The target was a bacterial toxin of the RelE/StbE replicon stabilization family, and the binder was an antibody Fv made of a heavy-chain (HC) and a light-chain (LC) variable domain.

Target sequence: MFDFQIAETKNFQKIKQSIDKNVYDKIVNIVYPQLRSNPYFGTNIKKLKGKFEGYYRYRVGNYRLFYLIEDEKVLIVVTDFRHRQNAYG

Starting design: VH: QVKLQQSGAEFVKAGASVKLSCKTSGYNFTNSTMHWVKQSPGQGLEWIGEIITVIDLTNYNQKFKGKATLTVDKSSSTAYMHLNSLTSEDSAVYYCTSDYRLNFSWGQGTTVTVSS VL: DIELTQSPLSLPVSLGDQASISCTSSQSLDDEYDEASLHWYLQKPGQSPKLLIYTTSDRYSGVPDRFSGSGSGTDFTLKISRVEAADLGIYFCSQADDGTKTFGGGTKLEIK

Predicted structure:
């Protein structure tokens, strides 16, 4: 069974340019290892519904990291990073 | 096949410490998260905490901070839980459980009996 | 802390009956855009718990379709459409929200 790989969309790459280094270091060093081990479940992970059906989010303090799981490709696609106040707007 | 084999029953005196083990096979232990759960007499279940193996990061239920310490040995694919300052209220069955993708596996449980 | 209350504590049934088990949360487990991380386990005598349903309604691999989960907000239900002897034991709900996991107190499914 292969480990999941992380891919970042062009949208996330743009957002990454404005993320504090400390926050991005937490994403890479804490969040990504957890997602590689289990992107479906975790104490900070929620499956989304409605207009965001098919997405998951990981809670990073007051922020939400959005991602898709391409299970057949064993791939996690990180798409967005938003503050909780406008995460779903 | 994923397998979690827990260490044998412990019979210990109040005030002592115990270290429980959970040996794993059949999956990528390093890229997994191990959880520990206490089952008290009367069958209540309590989450003790988790350890994210790749980075040795622990998260504890506040109730068990200071009581439990979670560690891993990556070379032997084994998780450990150390319980200190045991009292009769620590007498329970303790489970390790691994969340690896959509594979959910529980160990067989280790019974800890604390005598006064 | 989020508390989960299960009802009934004991559920006597005849084989072939439908069974329904309730799990009520002290606060909402979902919102407009989030699914509840509410799971159901079966613990048979002398065994460790085994996952049946995850994320409210998704059946775990190998779980028969006579098991179904539903609910939202604070109220969640596990149904068994035709109880078999292998279904007897204690059922627990659990939640994983706000960085913690908690469990319900259990419901014993037993023969009348």

The site ran from the toxin's N-terminus, across a helix bearing Ile30 and Ser37 and a loop bearing Tyr40 and Phe41, to a basic stretch around Lys46, Lys47 and Lys49. The HC faced the N-terminus and helix, the LC faced the lysines, and both met at Phe41.

Antibody residues are labelled HC or LC and numbered sequentially along each chain; unlabelled residues belong to the target. All structures and binding effects described here were computed, and none was measured. Each step was compared with the working design, the best found up to that point.

The first step, LC E35Y in CDR-L1, was predicted to bind better and became the working design. LC Glu35 had lain against Lys47 and Lys49, with a backbone hydrogen bond to Lys47. Tyrosine preserved these contacts, reached Leu48 and hydrogen-bonded to Glu53, although LC Asp30 and LC Asp34 lost polar links to Lys49. The ring probably suited the lysines' long hydrocarbon stems, while its hydroxyl offered Glu53 a partner that a carboxylate could not.

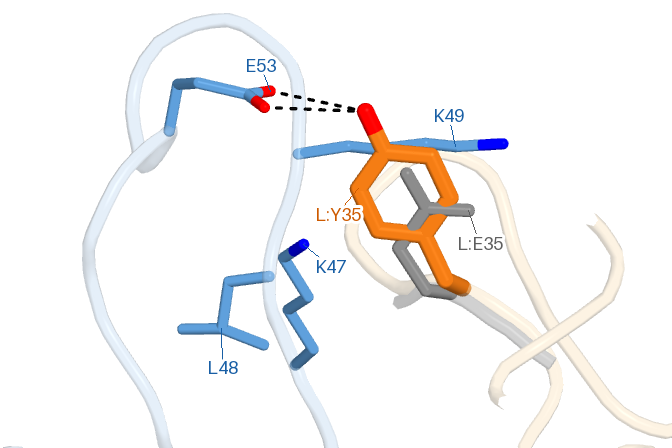
LC E35Y is shown beside Lys47, Leu48, Lys49 and Glu53, with the old side chain gray, the new one orange and target residues blue. These views use one predicted model apiece and draw its polar contacts as dashes; the text follows the consensus of the predictions, so the two can differ.

HC N31T + LC A96L was predicted to bind worse and was dropped. HC Thr31 gave up the asparagine's hydrogen bond to Asp3 and made a backbone bond to Ser37. LC Leu96 added Gly42 to the alanine's contact with Thr43, but LC Gly99 lost its backbone bond to Thr43. The larger side chain may have crowded CDR-L3, though either edit could have been responsible.

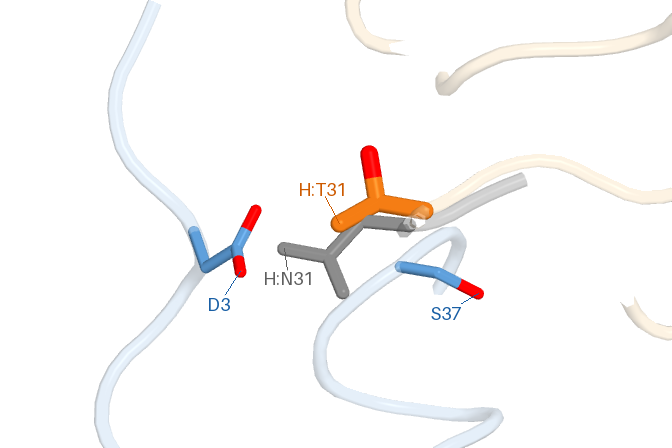
HC N31T is shown with Asp3 and Ser37.

LC Y35P + LC D97H also weakened predicted binding. Proline has no backbone NH or hydroxyl, and the bonds from LC position 35 to Lys47 and Glu53 disappeared. LC His97 traded the aspartate's salt bridge with Lys46 for a backbone bond to Arg59. Both edits thus removed polar contacts with the basic stretch, and neither was kept.

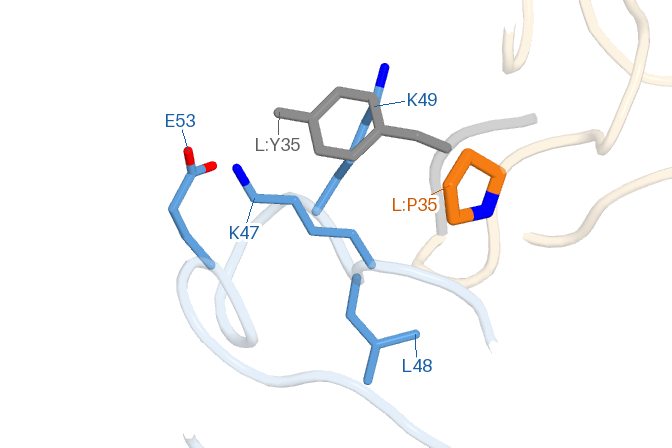
LC Y35P is shown with Lys47, Leu48, Lys49 and Glu53.

With HC N31R + LC S37Y, the design was predicted to bind worse. HC Arg31 turned the hydrogen bond with Asp3 into a salt bridge. LC Tyr37 reached beyond the serine's contact with Lys46 to Phe41 and the backbones of Tyr40 and Lys47. However, LC Thr55 and LC Asp58 both lost hold of Lys47, suggesting that the ring gained its contacts at its neighbours' expense.

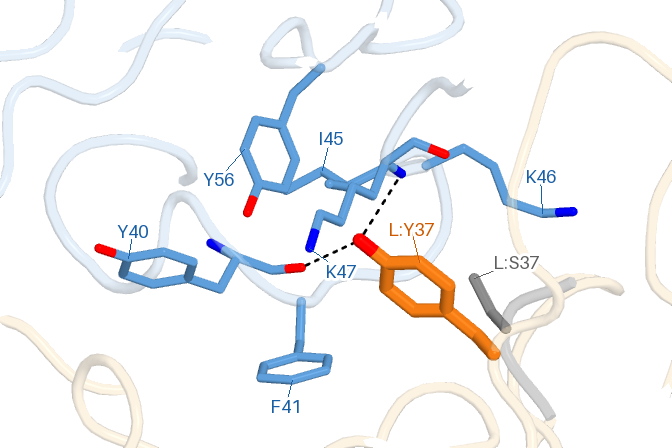
LC S37Y is shown among Tyr40, Phe41, Lys46 and Lys47.

The single edit LC Y33E left predicted binding about the same and was not adopted. Glutamate lost the tyrosine's contact with Phe52 but retained both the Tyr88 contact and the backbone hydrogen bond to Lys49. The ring therefore seemed dispensable, at least with an acid in its place.

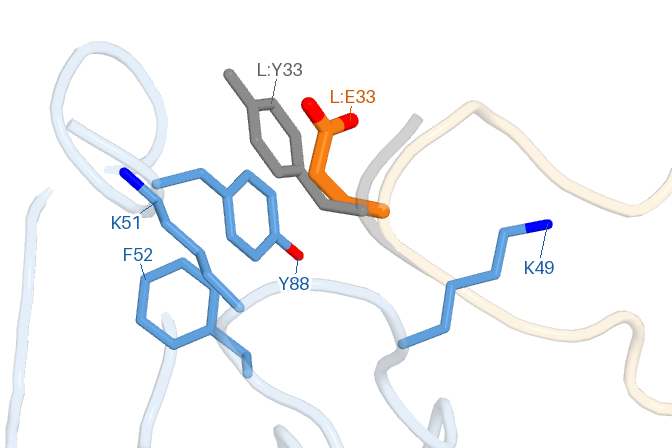
LC Y33E is shown with Lys49, Phe52 and Tyr88.

HC S32N + LC D98Y was predicted to bind worse. HC position 32 only grazed Ser37 with either side chain. LC Asp98 had made a backbone hydrogen bond to Thr43, whereas tyrosine merely brushed Thr43 and Arg59, and LC Ala96 and LC Gly99 also let go of Thr43. As in the second step, extra bulk in CDR-L3 accompanied a looser grip on this threonine.

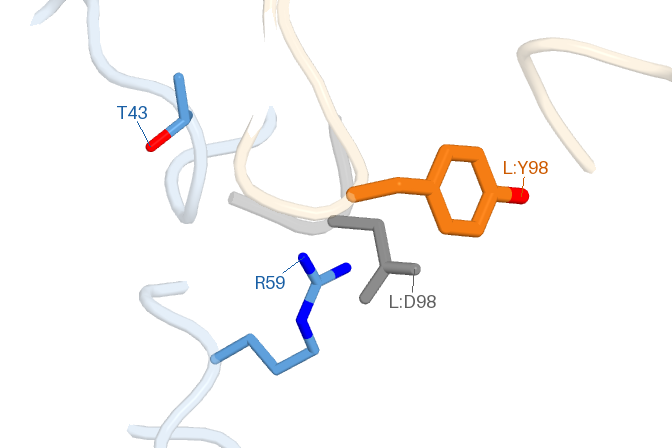
LC D98Y is shown with Thr43 and Arg59.

LC E32Q + LC D98N was predicted to bind better, and both edits entered the working design. Each replaced an acid with its amide. LC Gln32 remained at the fringe of Lys49, and LC Asn98 preserved the backbone bond to Thr43. Elsewhere, HC Thr33 gained a hydrogen bond to Ser37 and HC Ile55 slipped off Ile30. These contacts did not clearly explain the gain, but neither acid had formed a salt bridge, so their charges may have been surplus.

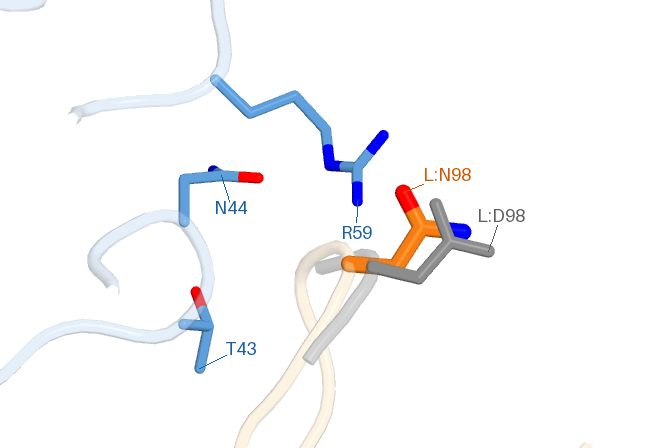
LC D98N is shown with Thr43, Asn44 and Arg59.

HC L57K + HC L102K improved predicted binding again and was carried forward. In CDR-H2, HC Lys57 settled against Ile30, which the leucine had scarcely reached, and HC Ile55 regained that contact. In CDR-H3, HC Lys102 gave up the leucine's contact with Phe41 but stayed against Tyr40 and formed a salt bridge with Asp71. Lysine can pack with its stem while placing a charge farther out, which plausibly helped, although the two edits were not tested separately.

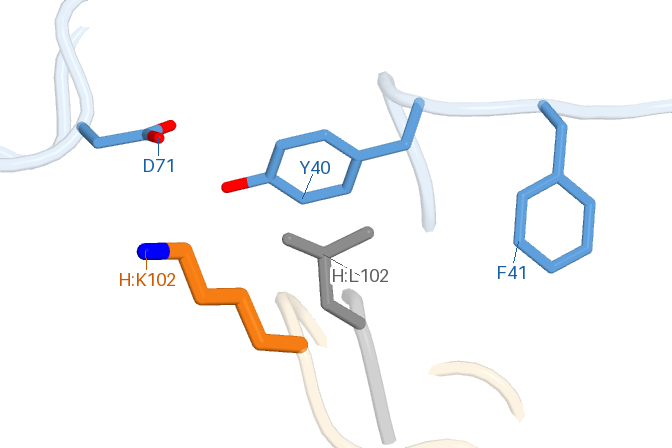
HC L102K is shown with Tyr40, Phe41 and Asp71.

HC I55M + HC Y100N was predicted to bind about as well as the working design, which stayed unchanged. HC Met55 covered Ile30 as isoleucine had. HC Asn100 exchanged the tyrosine's contacts with Met1 and Asp3 for a hydrogen bond to Ser37, and HC Asn31 also left Asp3. New bonds from HC Thr33 to Gln34 and from HC Lys102 to the Met1 backbone may have compensated.

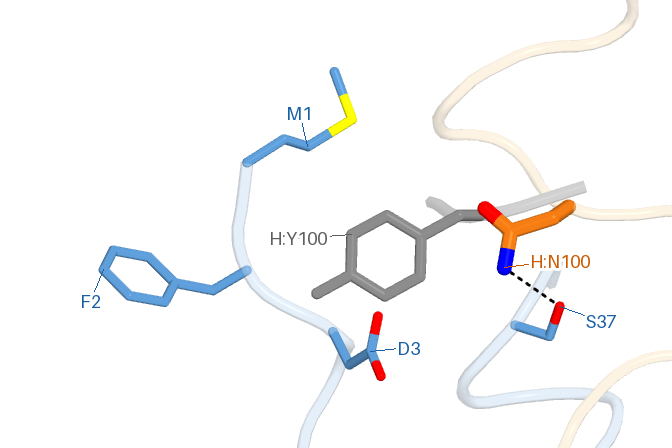
HC Y100N is shown with Met1, Phe2, Asp3 and Ser37.

HC N28T + HC F104I likewise made little predicted difference and was set aside. HC Thr28 lost the asparagine's hydrogen bond to Asp3. HC Ile104 still lay against Phe41 but, unlike phenylalanine, missed Asn38. An aliphatic side chain appeared sufficient beside Phe41.

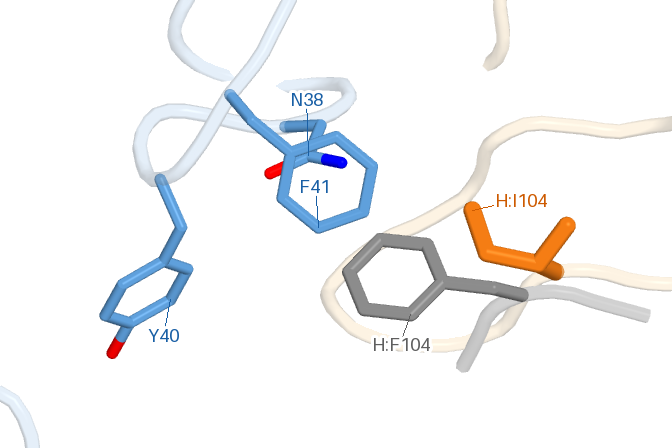
HC F104I is shown with Asn38, Tyr40 and Phe41.

The next pair, HC N31L + LC Y33N, was predicted to bind worse. HC Leu31 touched Asp3 and made a backbone bond to Ser37, but its side chain could not hydrogen-bond to the acid as asparagine had. LC Asn33 kept the tyrosine's contacts with Lys49 and Tyr88. A nonpolar group beside Asp3 was a plausible, though unisolated, cause.

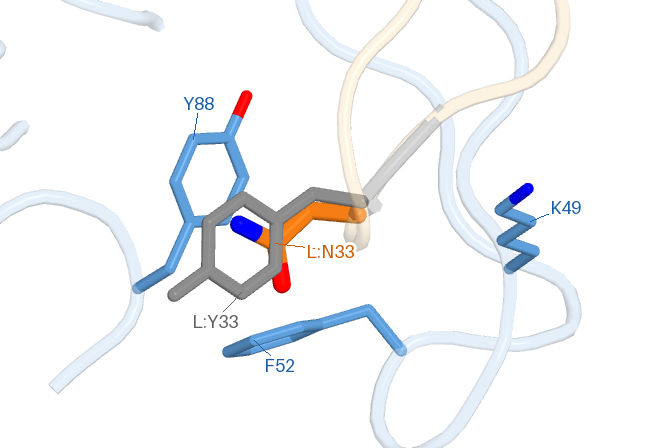
LC Y33N is shown with Lys49, Phe52 and Tyr88.

Predicted binding also fell with LC D30N + LC Y33M. LC Asp30 had no stable contact in the working design, and asparagine only skimmed Lys46 and Lys49. LC Met33 kept the Lys49 and Tyr88 contacts and added Phe52. These local changes explained little, but LC Asp97 lost a salt bridge with Arg59, and the binder had less negative charge facing the lysines.

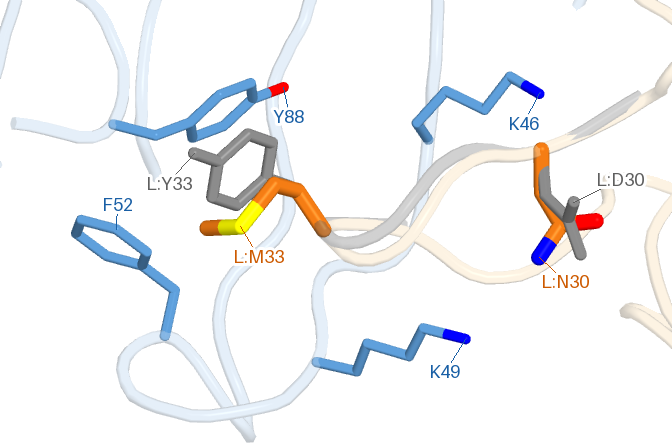
LC Y33M + LC D30N is shown with Lys46, Lys49, Phe52 and Tyr88.

HC N31H + LC D31I was predicted to bind far worse. HC His31 retained the hydrogen bond to Asp3, while LC Ile31 lost the aspartate's marginal contact with Lys49. Farther away, LC Ser37 lost its bond to the Ile45 backbone and LC Asp58 its salt bridge with Lys47, although LC Asp30 gained one with Lys49. Isoleucine may have unsettled CDR-L1, but the contacts did not account for so large a drop.

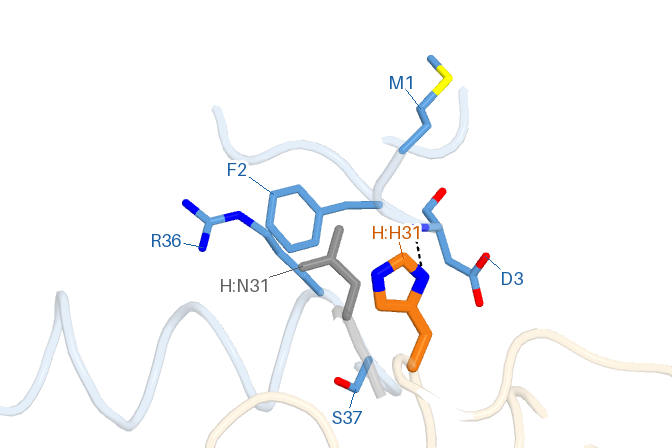
HC N31H is shown with Met1, Asp3, Arg36 and Ser37.

HC N31G + HC Y100A gave a design predicted to bind worse. Truncating both side chains removed their bonds to Asp3 and the tyrosine's contact with Met1, leaving only glancing contacts near Ser37. HC Arg101 also lost its bond to the Phe2 backbone. Unlike HC Asn100 earlier, these small residues could offer no side-chain hydrogen bond in exchange.

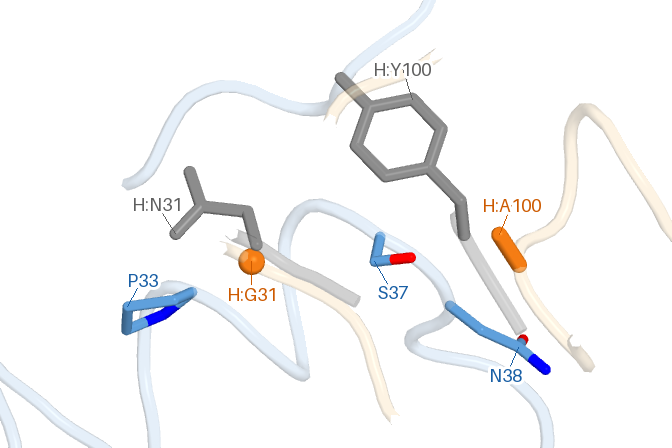
HC N31G + HC Y100A is shown with Pro33, Ser37 and Asn38, with the old binder laid onto the new pose.

HC R101G + HC F104I was predicted to bind far worse, and the antibody adopted a different pose. HC Arg101 had rested against Met1, Phe4 and Val74 and bonded to the backbones of Phe2 and Ser37. Glycine made only a backbone bond to Thr43, and HC Ile104 left Phe41. Because HC F104I had been tolerated in an earlier pair, losing the arginine was the likelier cause.

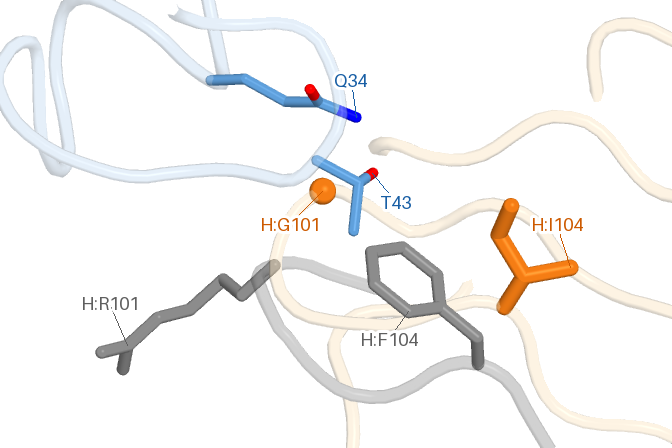
HC R101G + HC F104I is shown with Gln34 and Thr43, with the old binder laid onto the new pose.

HC S32T + HC Y100P lowered predicted binding. HC Thr32 stayed as marginal to Ser37 as serine had been. HC Pro100 still touched Met1 but lost the tyrosine's hydrogen bond to Asp3, and HC Lys57 left Ile30. Like alanine, proline had no polar group to make a replacement bond, and it may also have constrained CDR-H3.

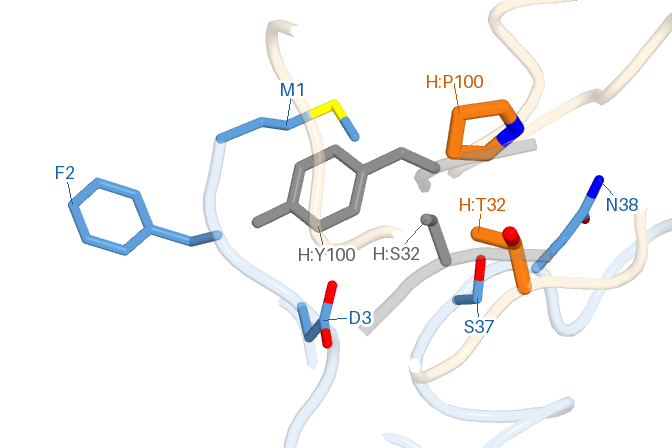
HC Y100P + HC S32T is shown with Met1, Asp3, Ser37 and Asn38.

LC D31L + LC Y54N was predicted to bind worse. LC Leu31, like the aspartate, hardly reached Lys49. Framework residue LC Asn54 still touched Phe41 but offered less surface than tyrosine, and HC Lys57 again left Ile30. Either the lost ring or the lost charge could have mattered.

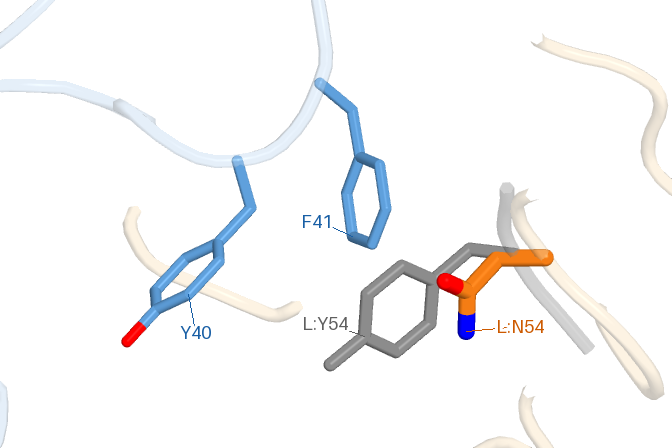
LC Y54N is shown with Tyr40 and Phe41.

The best design overall was therefore the one from the eighth step, carrying HC L57K + HC L102K + LC E32Q + LC E35Y + LC D98N. It was predicted to bind far better than the starting design, and its interface was modelled with confidence.

Final design: VH: QVKLQQSGAEFVKAGASVKLSCKTSGYNFTNSTMHWVKQSPGQGLEWIGEIITVIDKTNYNQKFKGKATLTVDKSSSTAYMHLNSLTSEDSAVYYCTSDYRKNFSWGQGTTVTVSS VL: DIELTQSPLSLPVSLGDQASISCTSSQSLDDQYDYASLHWYLQKPGQSPKLLIYTTSDRYSGVPDRFSGSGSGTDFTLKISRVEAADLGIYFCSQADNGTKTFGGGTKLEIK

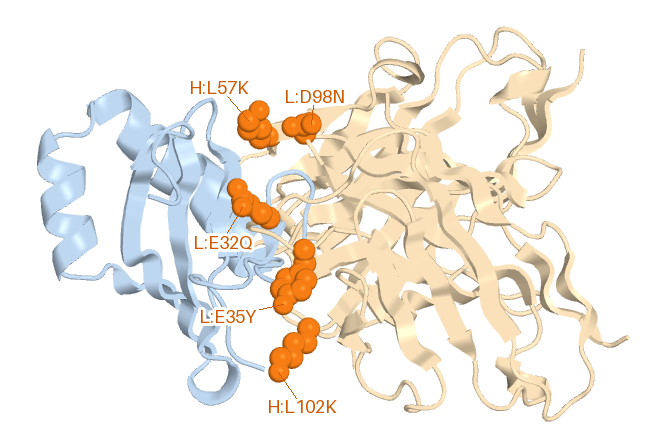
The final complex is shown with the target pale blue, the binder pale orange and the side chains that differ from the start as orange spheres.

On the HC side, the predictions favored HC Arg101 as the apparent anchor among Met1, Phe2, Phe4 and Val74. They also favored lysines at HC positions 57 and 102, tested together, one lying against Ile30 and the other reaching Asp71. HC position 100 fared best with a side chain able to hydrogen-bond. Asparagine remained the choice at HC position 31 beside Asp3, although every replacement there came with a second edit. Phe41 was well served by nonpolar surface from HC position 104 and LC Tyr54.

On the LC side, the clearest preference was for tyrosine at position 35, spanning Lys47 to Lys49 and bonding to Glu53. The favored designs kept acids where they formed salt bridges, LC Asp58 with Lys47 and LC Asp97 with Lys46 and Arg59, and carried amides at LC positions 32 and 98. With most edits tested in pairs, the cautions were more tentative: the predictions argued against bulky residues at LC positions 37, 96 and 98, hydrophobic ones at LC position 31, and proline at LC position 35 or HC position 100. Above all, they favored preserving the backbone hydrogen bonds to Ser37, Thr43, Lys47 and Lys49 that ran across the site.